Q: The target is a YqcC-like domain-containing protein from Psychrosphaera: MFIYQQCSNLLIQLEQDLKQLELWSEQTPTIEQLSSVQPFAVDTLAFEQWLQFIFIPKMSYLVNAQTALPKNMAILPMAEESFKHQQVTPLLTTITQLDQLISADLPK

The starting binder is a nanobody, numbered sequentially along its chain: QLQLVESGGGLVQAGGSLRLSCTASGSVSVEGWFRQGPGKEREFVAYIFIALGRTYYADSVKGRFTISRDNAKNTLYLQMNSLKSEDTAVYYCAALNFLSDGKPVWGKGTRVTVSS

Backbone model:
């Protein structure tokens, strides 16, 4: 129970971080881009697009259905590389908290 | 296995309105409308991200088209107002489920003709 509410709160914060940093897009990827099977959709999406259009919607579904969250999630290294030339500290903080929450190996 | 069935296409005068429907046979994460005009490539019209209820539109249809969903009926709608001749196309419903590794599923399409 606590992990889903904590995850939901962090997803809300993640969306707000993206908007404040002007990384939230009003244009959508194609449906083919959204269907990428590569990690982080690196072949079709920028990392902030993957966060907005794949990660947040997928995690929101899992939280709402109280379905098992992914184990060993590690998105912080990709975020650090993707934003290495930008000041995105609030976003990296939220991503760190998400990685720590899921990787804590909590029940469920 | 997932199947999409569109309906609601037809002939309409410029300035008129039409509503398209798409019924899905199973669970979907993202659902949308695409269109292909004569001699053109298929283009995005609108998406809905179902868990969040969040919608996105192509610039060419913003303010004129509205995507919506009746989750109880598992049915997607596209309300098309202020139709123009350039909206003439075959309209396709498409869907994706992020919990599967499958490709997008497409309907067979429904034809919309806007006469001047």
């Amino acid at each position: 129970m606590f992990i889903y509410q904590q995850c939901s709160n962090l997803l809300i914060q993640l969306e707000q971080d993206l908007k404040q940093l002007e990384l939230w897009s009003e244009q959508t990827p194609t449906i083919e881009q959204l269907s990428s099977v590569q990690p982080f959709a690196v072949d079709t999406l920028a990392f902030e697009q993957w966060l907005q259009f794949i990660f947040i919607p997928k995690m929101s579904y899992l939280v709402n259905a109280q379905t098992a969250l992914p184990k060993n999630m590690a998105i912080l290294p990709m975020a650090e590389e993707s934003f290495k030339h930008q000041q995105v500290t609030p976003l990296l903080t939220t991503i760190t908290q998400l990685d720590q929450l899921i990787s804590a190996d909590l029940p469920k | 296995q997932l199947q999409l069935v569109e309906s609601g296409g037809g002939l309409v005068q410029a300035g008129g309105s039409l509503r398209l429907s798409c019924t899905a046979s199973g669970s979907v994460s993202v659902e949308g409308w695409f269109r292909q005009g004569p001699g053109k490539e298929r283009e995005f019209v609108a998406y809905i991200f179902i868990a969040l209820g969040r919608t996105y539109y192509a610039d060419s249809v913003k303010g004129r088209f509205t995507i919506s969903r009746d989750n109880a009926k598992n049915t997607l709608y596209l309300q098309m107002n202020s139709l123009k001749s350039e909206d003439t196309a075959v309209y396709y419903c498409a869907a994706l489920n992020f919990l599967s590794d499958g490709k997008p599923v497409w309907g067979k399409g429904t034809r919309v003709t806007v006469s001047s």

All structures and effects on binding here are computed, not measured.

What does L52S do to the binder in the first round?

A: Predicted binding is sharply reduced. The binder's Leu52 rests against the target's Pro57 and Ser60, and with serine there is no reliable binding pose. A small polar side chain probably cannot cover that patch.

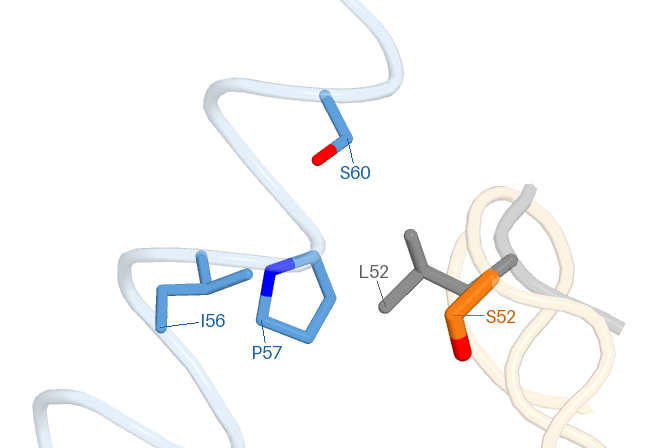
L52S is shown with the old side chain gray, the new one orange, and target residues Ile56, Pro57 and Ser60 blue. In every panel, a dashed line is a polar contact in that particular model; the discussion ignores those that don't recur across predictions.

Q: And L52G, at the same position?

A: The modelled interface deteriorates badly. Glycine has no side chain to lay against target Pro57 and Ser60, and the binder's placement becomes uncertain.

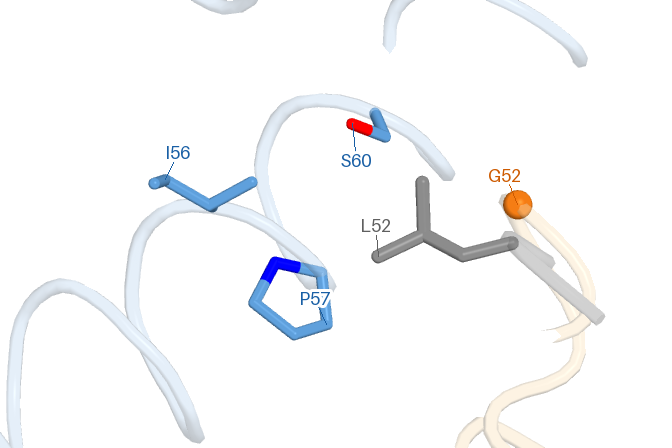
L52G is shown beside target Ile56, Pro57 and Ser60.

Q: What about P104H?

A: It greatly reduces predicted binding, so the starting design remains the running best. Binder Pro104 sits against target Ile31 and Ser35, whereas histidine yields no dependable pose. Proline's compact, rigid ring may matter for both fit and loop shape.

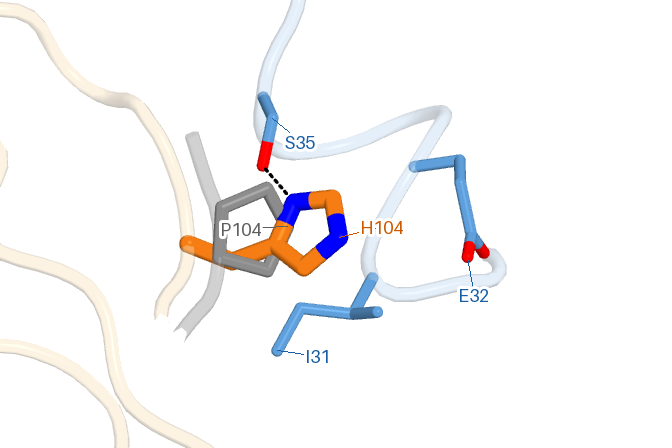
P104H is shown with target Ile31, Glu32 and Ser35.

Q: How does G102S fare?

A: The modelled interface improves, and this becomes the running best. Binder Gly102 has no consistent contact, and serine only grazes target Ser35. Elsewhere, binder Ala51 gains a backbone hydrogen bond to target Asn64. The benefit may be indirect, perhaps through a less flexible loop.

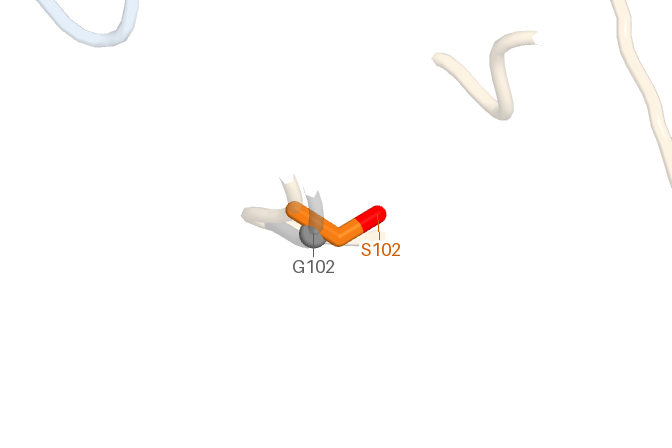
G102S is shown with no target residue near enough to draw.

Q: With Ser102 carried forward, what does F49Y do?

A: Predicted binding is reduced. Either ring lies against target Phe53 and Pro57, but binder Tyr47 loses its hydrogen bond to the backbone of target Pro29. Accommodating the added hydroxyl may disturb that neighbour.

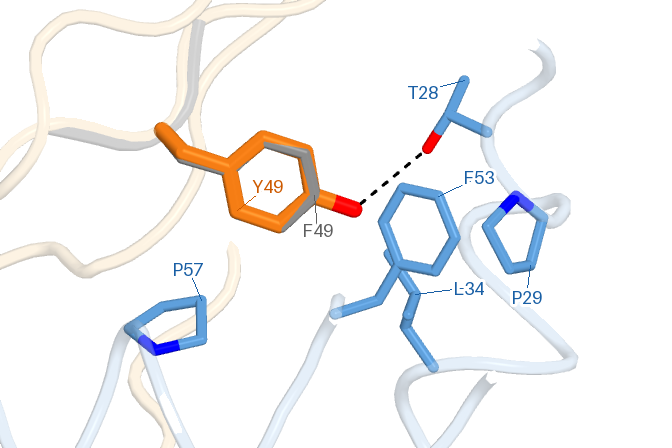
F49Y is shown among target Thr28, Pro29, Leu34, Phe53 and Pro57.

Q: What happens with V28T and G53S together?

A: Predicted binding is improved, and both join the running best. Neither binder position touches the target consistently before or after, though binder Phe98 gains contact with target Phe53. The contacts offer no clear explanation, and neither mutation can be credited alone.

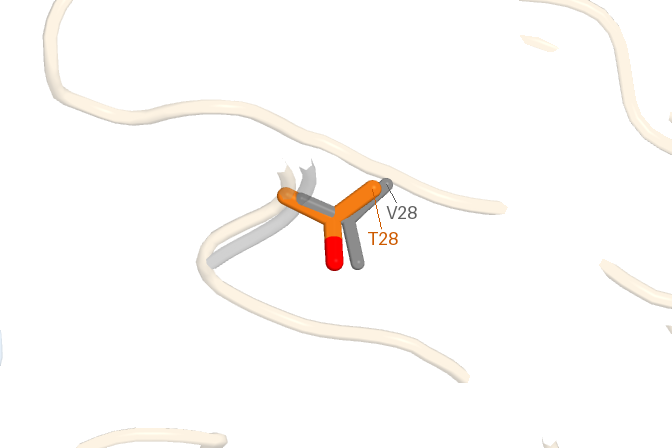
V28T is shown with no target residue within drawing range.

Q: What does F98E do?

A: The modelled interface deteriorates severely. Binder Phe98 nestles against target Phe53, Ile54 and Lys58, and the glutamate variant has no convincing pose. Despite the nearby lysine, this patch seems to need a nonpolar surface more than a negative charge.

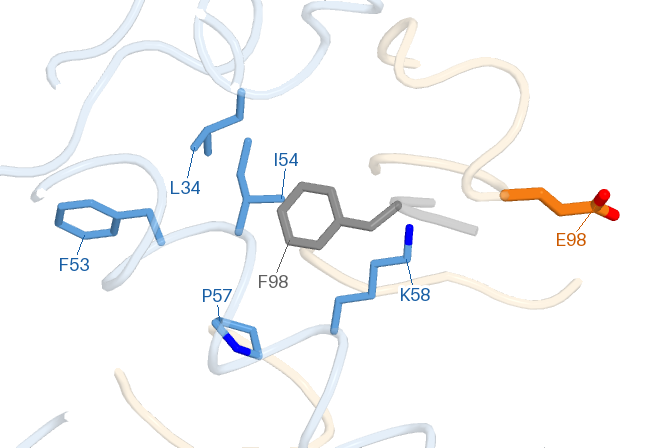
F98E is laid onto the earlier design's pose, with target Leu34, Phe53, Ile54, Pro57 and Lys58.

Q: And Y56F combined with F98W?

A: Predicted binding is greatly reduced, with no trustworthy pose. Binder Tyr56 touches target Thr28 and Phe53 and hydrogen-bonds to Gln52. Phenylalanine lacks its hydroxyl, while tryptophan may crowd the site that binder Phe98 fills. Either mutation, or both, could be responsible.

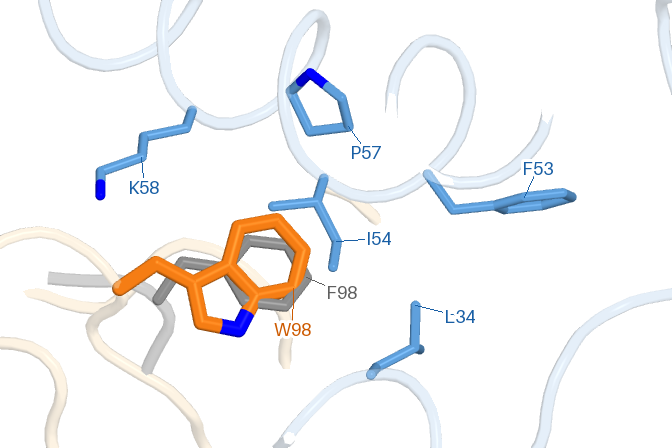
F98W is shown with target Leu34, Phe53, Ile54, Pro57 and Lys58.

Q: How does the round with L52R go?

A: The modelled interface deteriorates sharply. Arginine still touches target Ser60 and adds a hydrogen bond to it, but loses leucine's contact with Pro57. Together with the serine and glycine results, this suggests that nonpolar coverage is worth more here than an extra hydrogen bond.

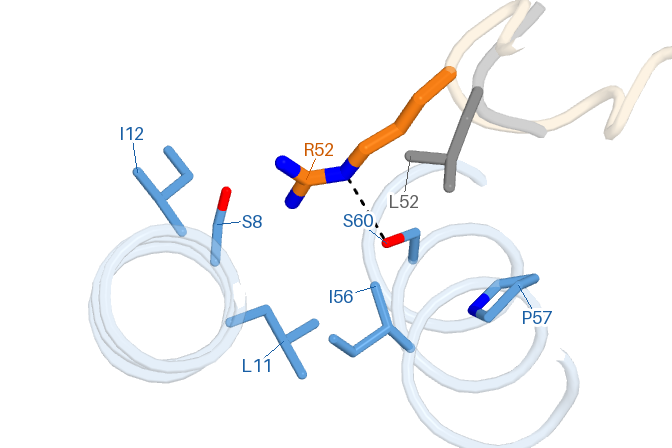
L52R is shown with target Ser8, Leu11, Ile12, Ile56, Pro57 and Ser60.

Q: What about R54Y with F98L?

A: The pair reduces predicted binding. Binder Tyr54 keeps arginine's contact with target Trp24, but trades the salt bridge to Glu15 for a hydrogen bond and packing. Binder Leu98 retains target Ile54 while losing Phe53 and Lys58, and binder Leu52 slips off target Pro57. The missing charge and the missing ring are both plausible causes.

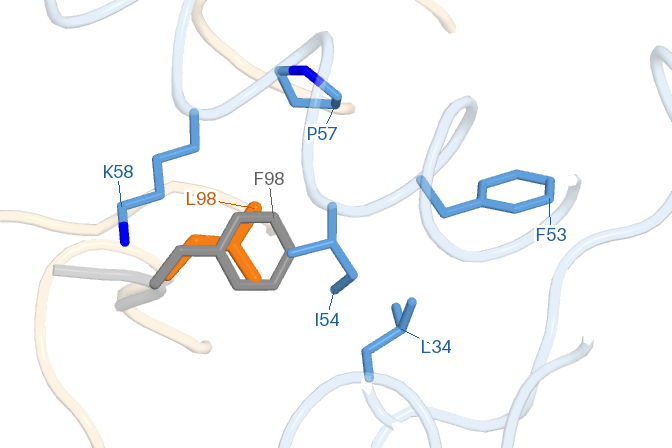
F98L is shown with target Leu34, Phe53, Ile54, Pro57 and Lys58.

Q: What comes of L96I?

A: Predicted binding is essentially unchanged, so leucine stays. Binder Leu96 touches target Leu34 and Ser35; isoleucine touches Ile31 and Leu34, while binder Ser102 settles against Ser35. These similar nonpolar side chains appear to make an even trade.

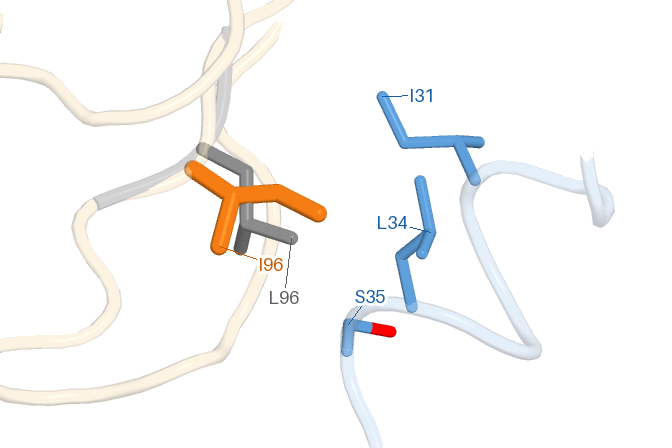
L96I is shown beside target Ile31, Leu34 and Ser35.

Q: And Y56V together with S102D?

A: There is a large reduction in predicted binding, and the pose becomes uncertain. Valine lacks the ring and hydroxyl that binder Tyr56 presents to target Thr28, Phe53 and Gln52. Binder Ser102 has no stable contact to lose, but a cost from aspartate cannot be excluded.

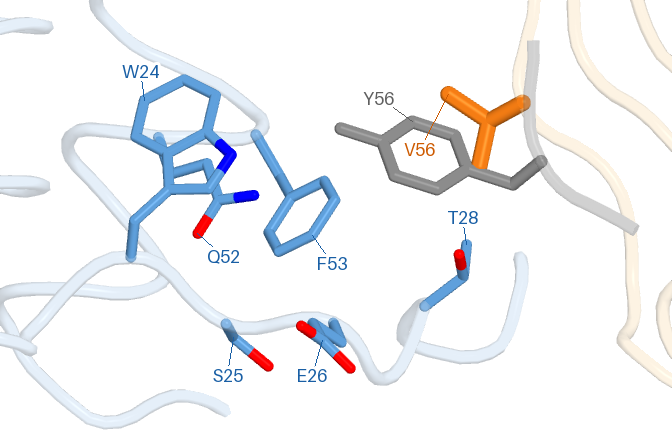
Y56V is shown with target Trp24, Ser25, Glu26, Thr28, Gln52 and Phe53.

Q: What does Y56K do by itself?

A: The modelled interface deteriorates drastically, leaving no reliable pose. This mutation isolates binder position 56: a flexible, charged chain apparently cannot replace tyrosine against target Thr28, Phe53 and Gln52.

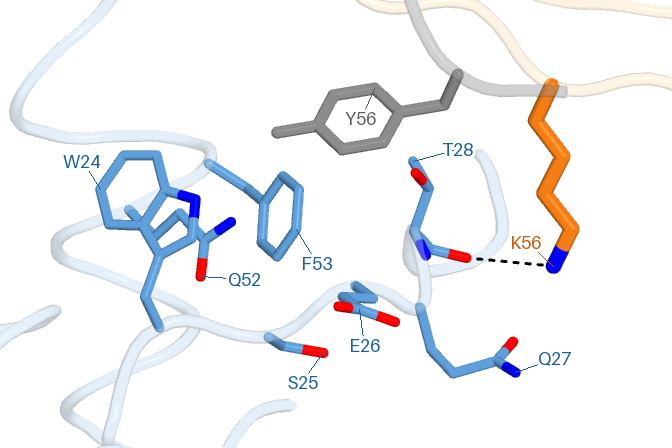
Y56K is shown with target Trp24 through Thr28, Gln52 and Phe53.

Q: How about D101E?

A: Predicted binding stays about level, and the running best keeps Asp101. Both acidic side chains only brush target Val37, so the extra length probably has little to act on.

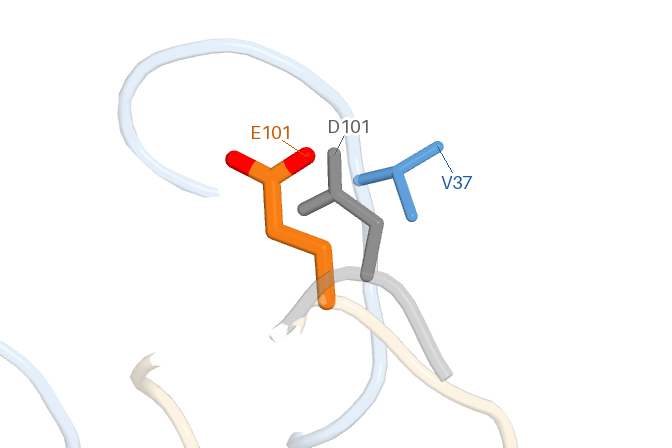
D101E is shown next to target Val37.

Q: What does L52G do in the present running best?

A: Once again, predicted binding is heavily reduced. Without leucine against target Pro57 and Ser60, no clear pose emerges. The mutations adopted since the earlier attempt do not compensate.

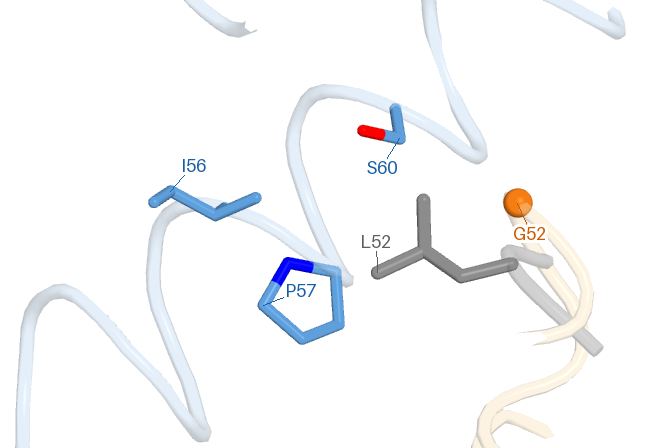
L52G is shown with target Ile56, Pro57 and Ser60.

Q: And F49Y in this background?

A: The modelled interface deteriorates. Tyrosine keeps the contacts with target Phe53 and Pro57 and adds a hydrogen bond to Thr28, while binder Phe44 and Tyr56 pick up target Thr28 and Glu26, respectively. However, binder Phe98 leaves target Phe53, and binder Tyr47 again loses its bond to the backbone of target Pro29. That recurring loss may outweigh the gains.

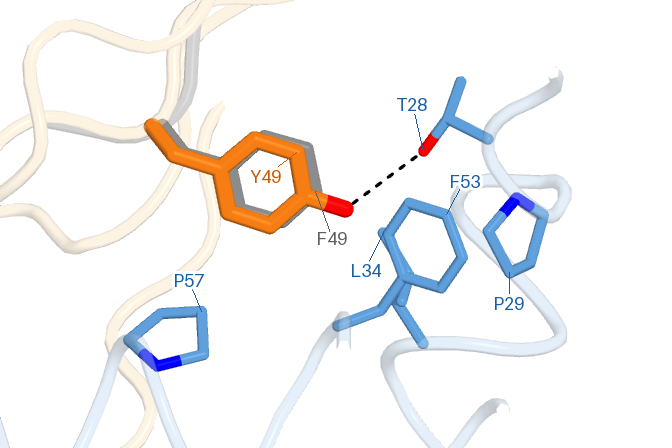
F49Y is shown with target Thr28, Pro29, Leu34, Phe53 and Pro57.

Q: What if A51I accompanies L52G?

A: Predicted binding is strongly reduced, with no credible pose. Binder Ala51 lies against target Ser60 and Tyr61, beside the patch that binder Leu52 covers. Isoleucine does not make up for the missing leucine, and its own effect is unknown.

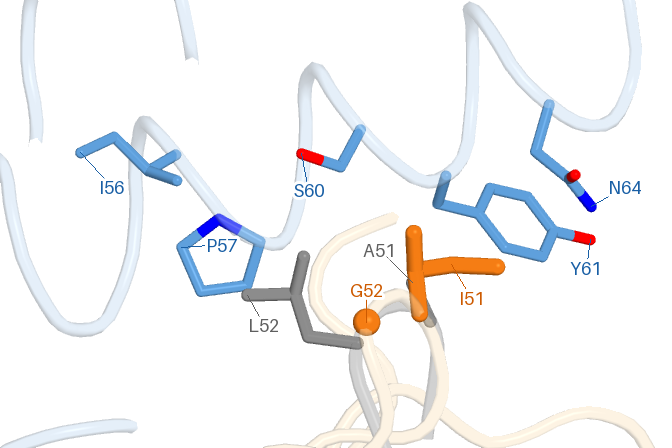
A51I and L52G are shown with target Ile56, Pro57, Ser60, Tyr61 and Asn64.

Q: What does L99F do?

A: The modelled interface improves, making this the running best. Phenylalanine meets the same target residues as leucine: Lys58, Tyr61 and Leu62. Its broader ring may cover that stretch of helix more fully. Binder Phe98 loses contact with target Phe53, so that contact appears dispensable.

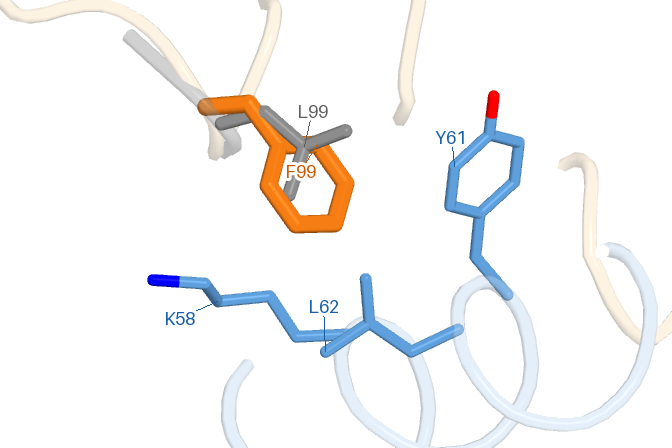
L99F is shown against target Lys58, Tyr61 and Leu62.

Q: Which design is best overall?

A: It carries V28T, G53S, L99F and G102S. Its interface is modelled with confidence, and predicted binding is greatly improved over the start. Its sequence is: QLQLVESGGGLVQAGGSLRLSCTASGSTSVEGWFRQGPGKEREFVAYIFIALSRTYYADSVKGRFTISRDNAKNTLYLQMNSLKSEDTAVYYCAALNFFSDSKPVWGKGTRVTVSS

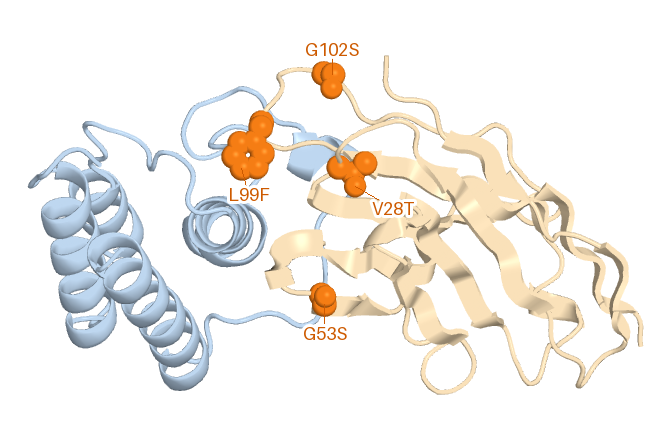
The final complex is shown with the target pale blue, the binder pale orange and the changed side chains as orange spheres.

Q: What does this target want from a binder?

A: The predictions favor nonpolar and aromatic side chains along the target's Phe53 to Leu62 stretch, supplied by binder Phe49, Leu52, Phe98 and Phe99. Around target Ile31, Leu34 and Ser35, they favor binder Pro104 and either leucine or isoleucine at position 96. Binder Phe34, Tyr47 and Trp106 also contact that patch, though no round varies them.

The favored polar links join binder Tyr56 to target Gln52, binder Arg54 to target Glu15, binder Tyr47 to the target's backbone, and the backbone of binder Ala51 to target Asn64. Binder Ser102 and the Thr28 and Ser53 pair improve predicted binding with little or no direct contact.

The predictions argue against a small or charged residue at binder position 52, lysine at 56, glutamate at 98, histidine at 104 and tyrosine at 49. A new hydrogen bond does not appear to pay when it displaces existing packing or a neighbour's bond.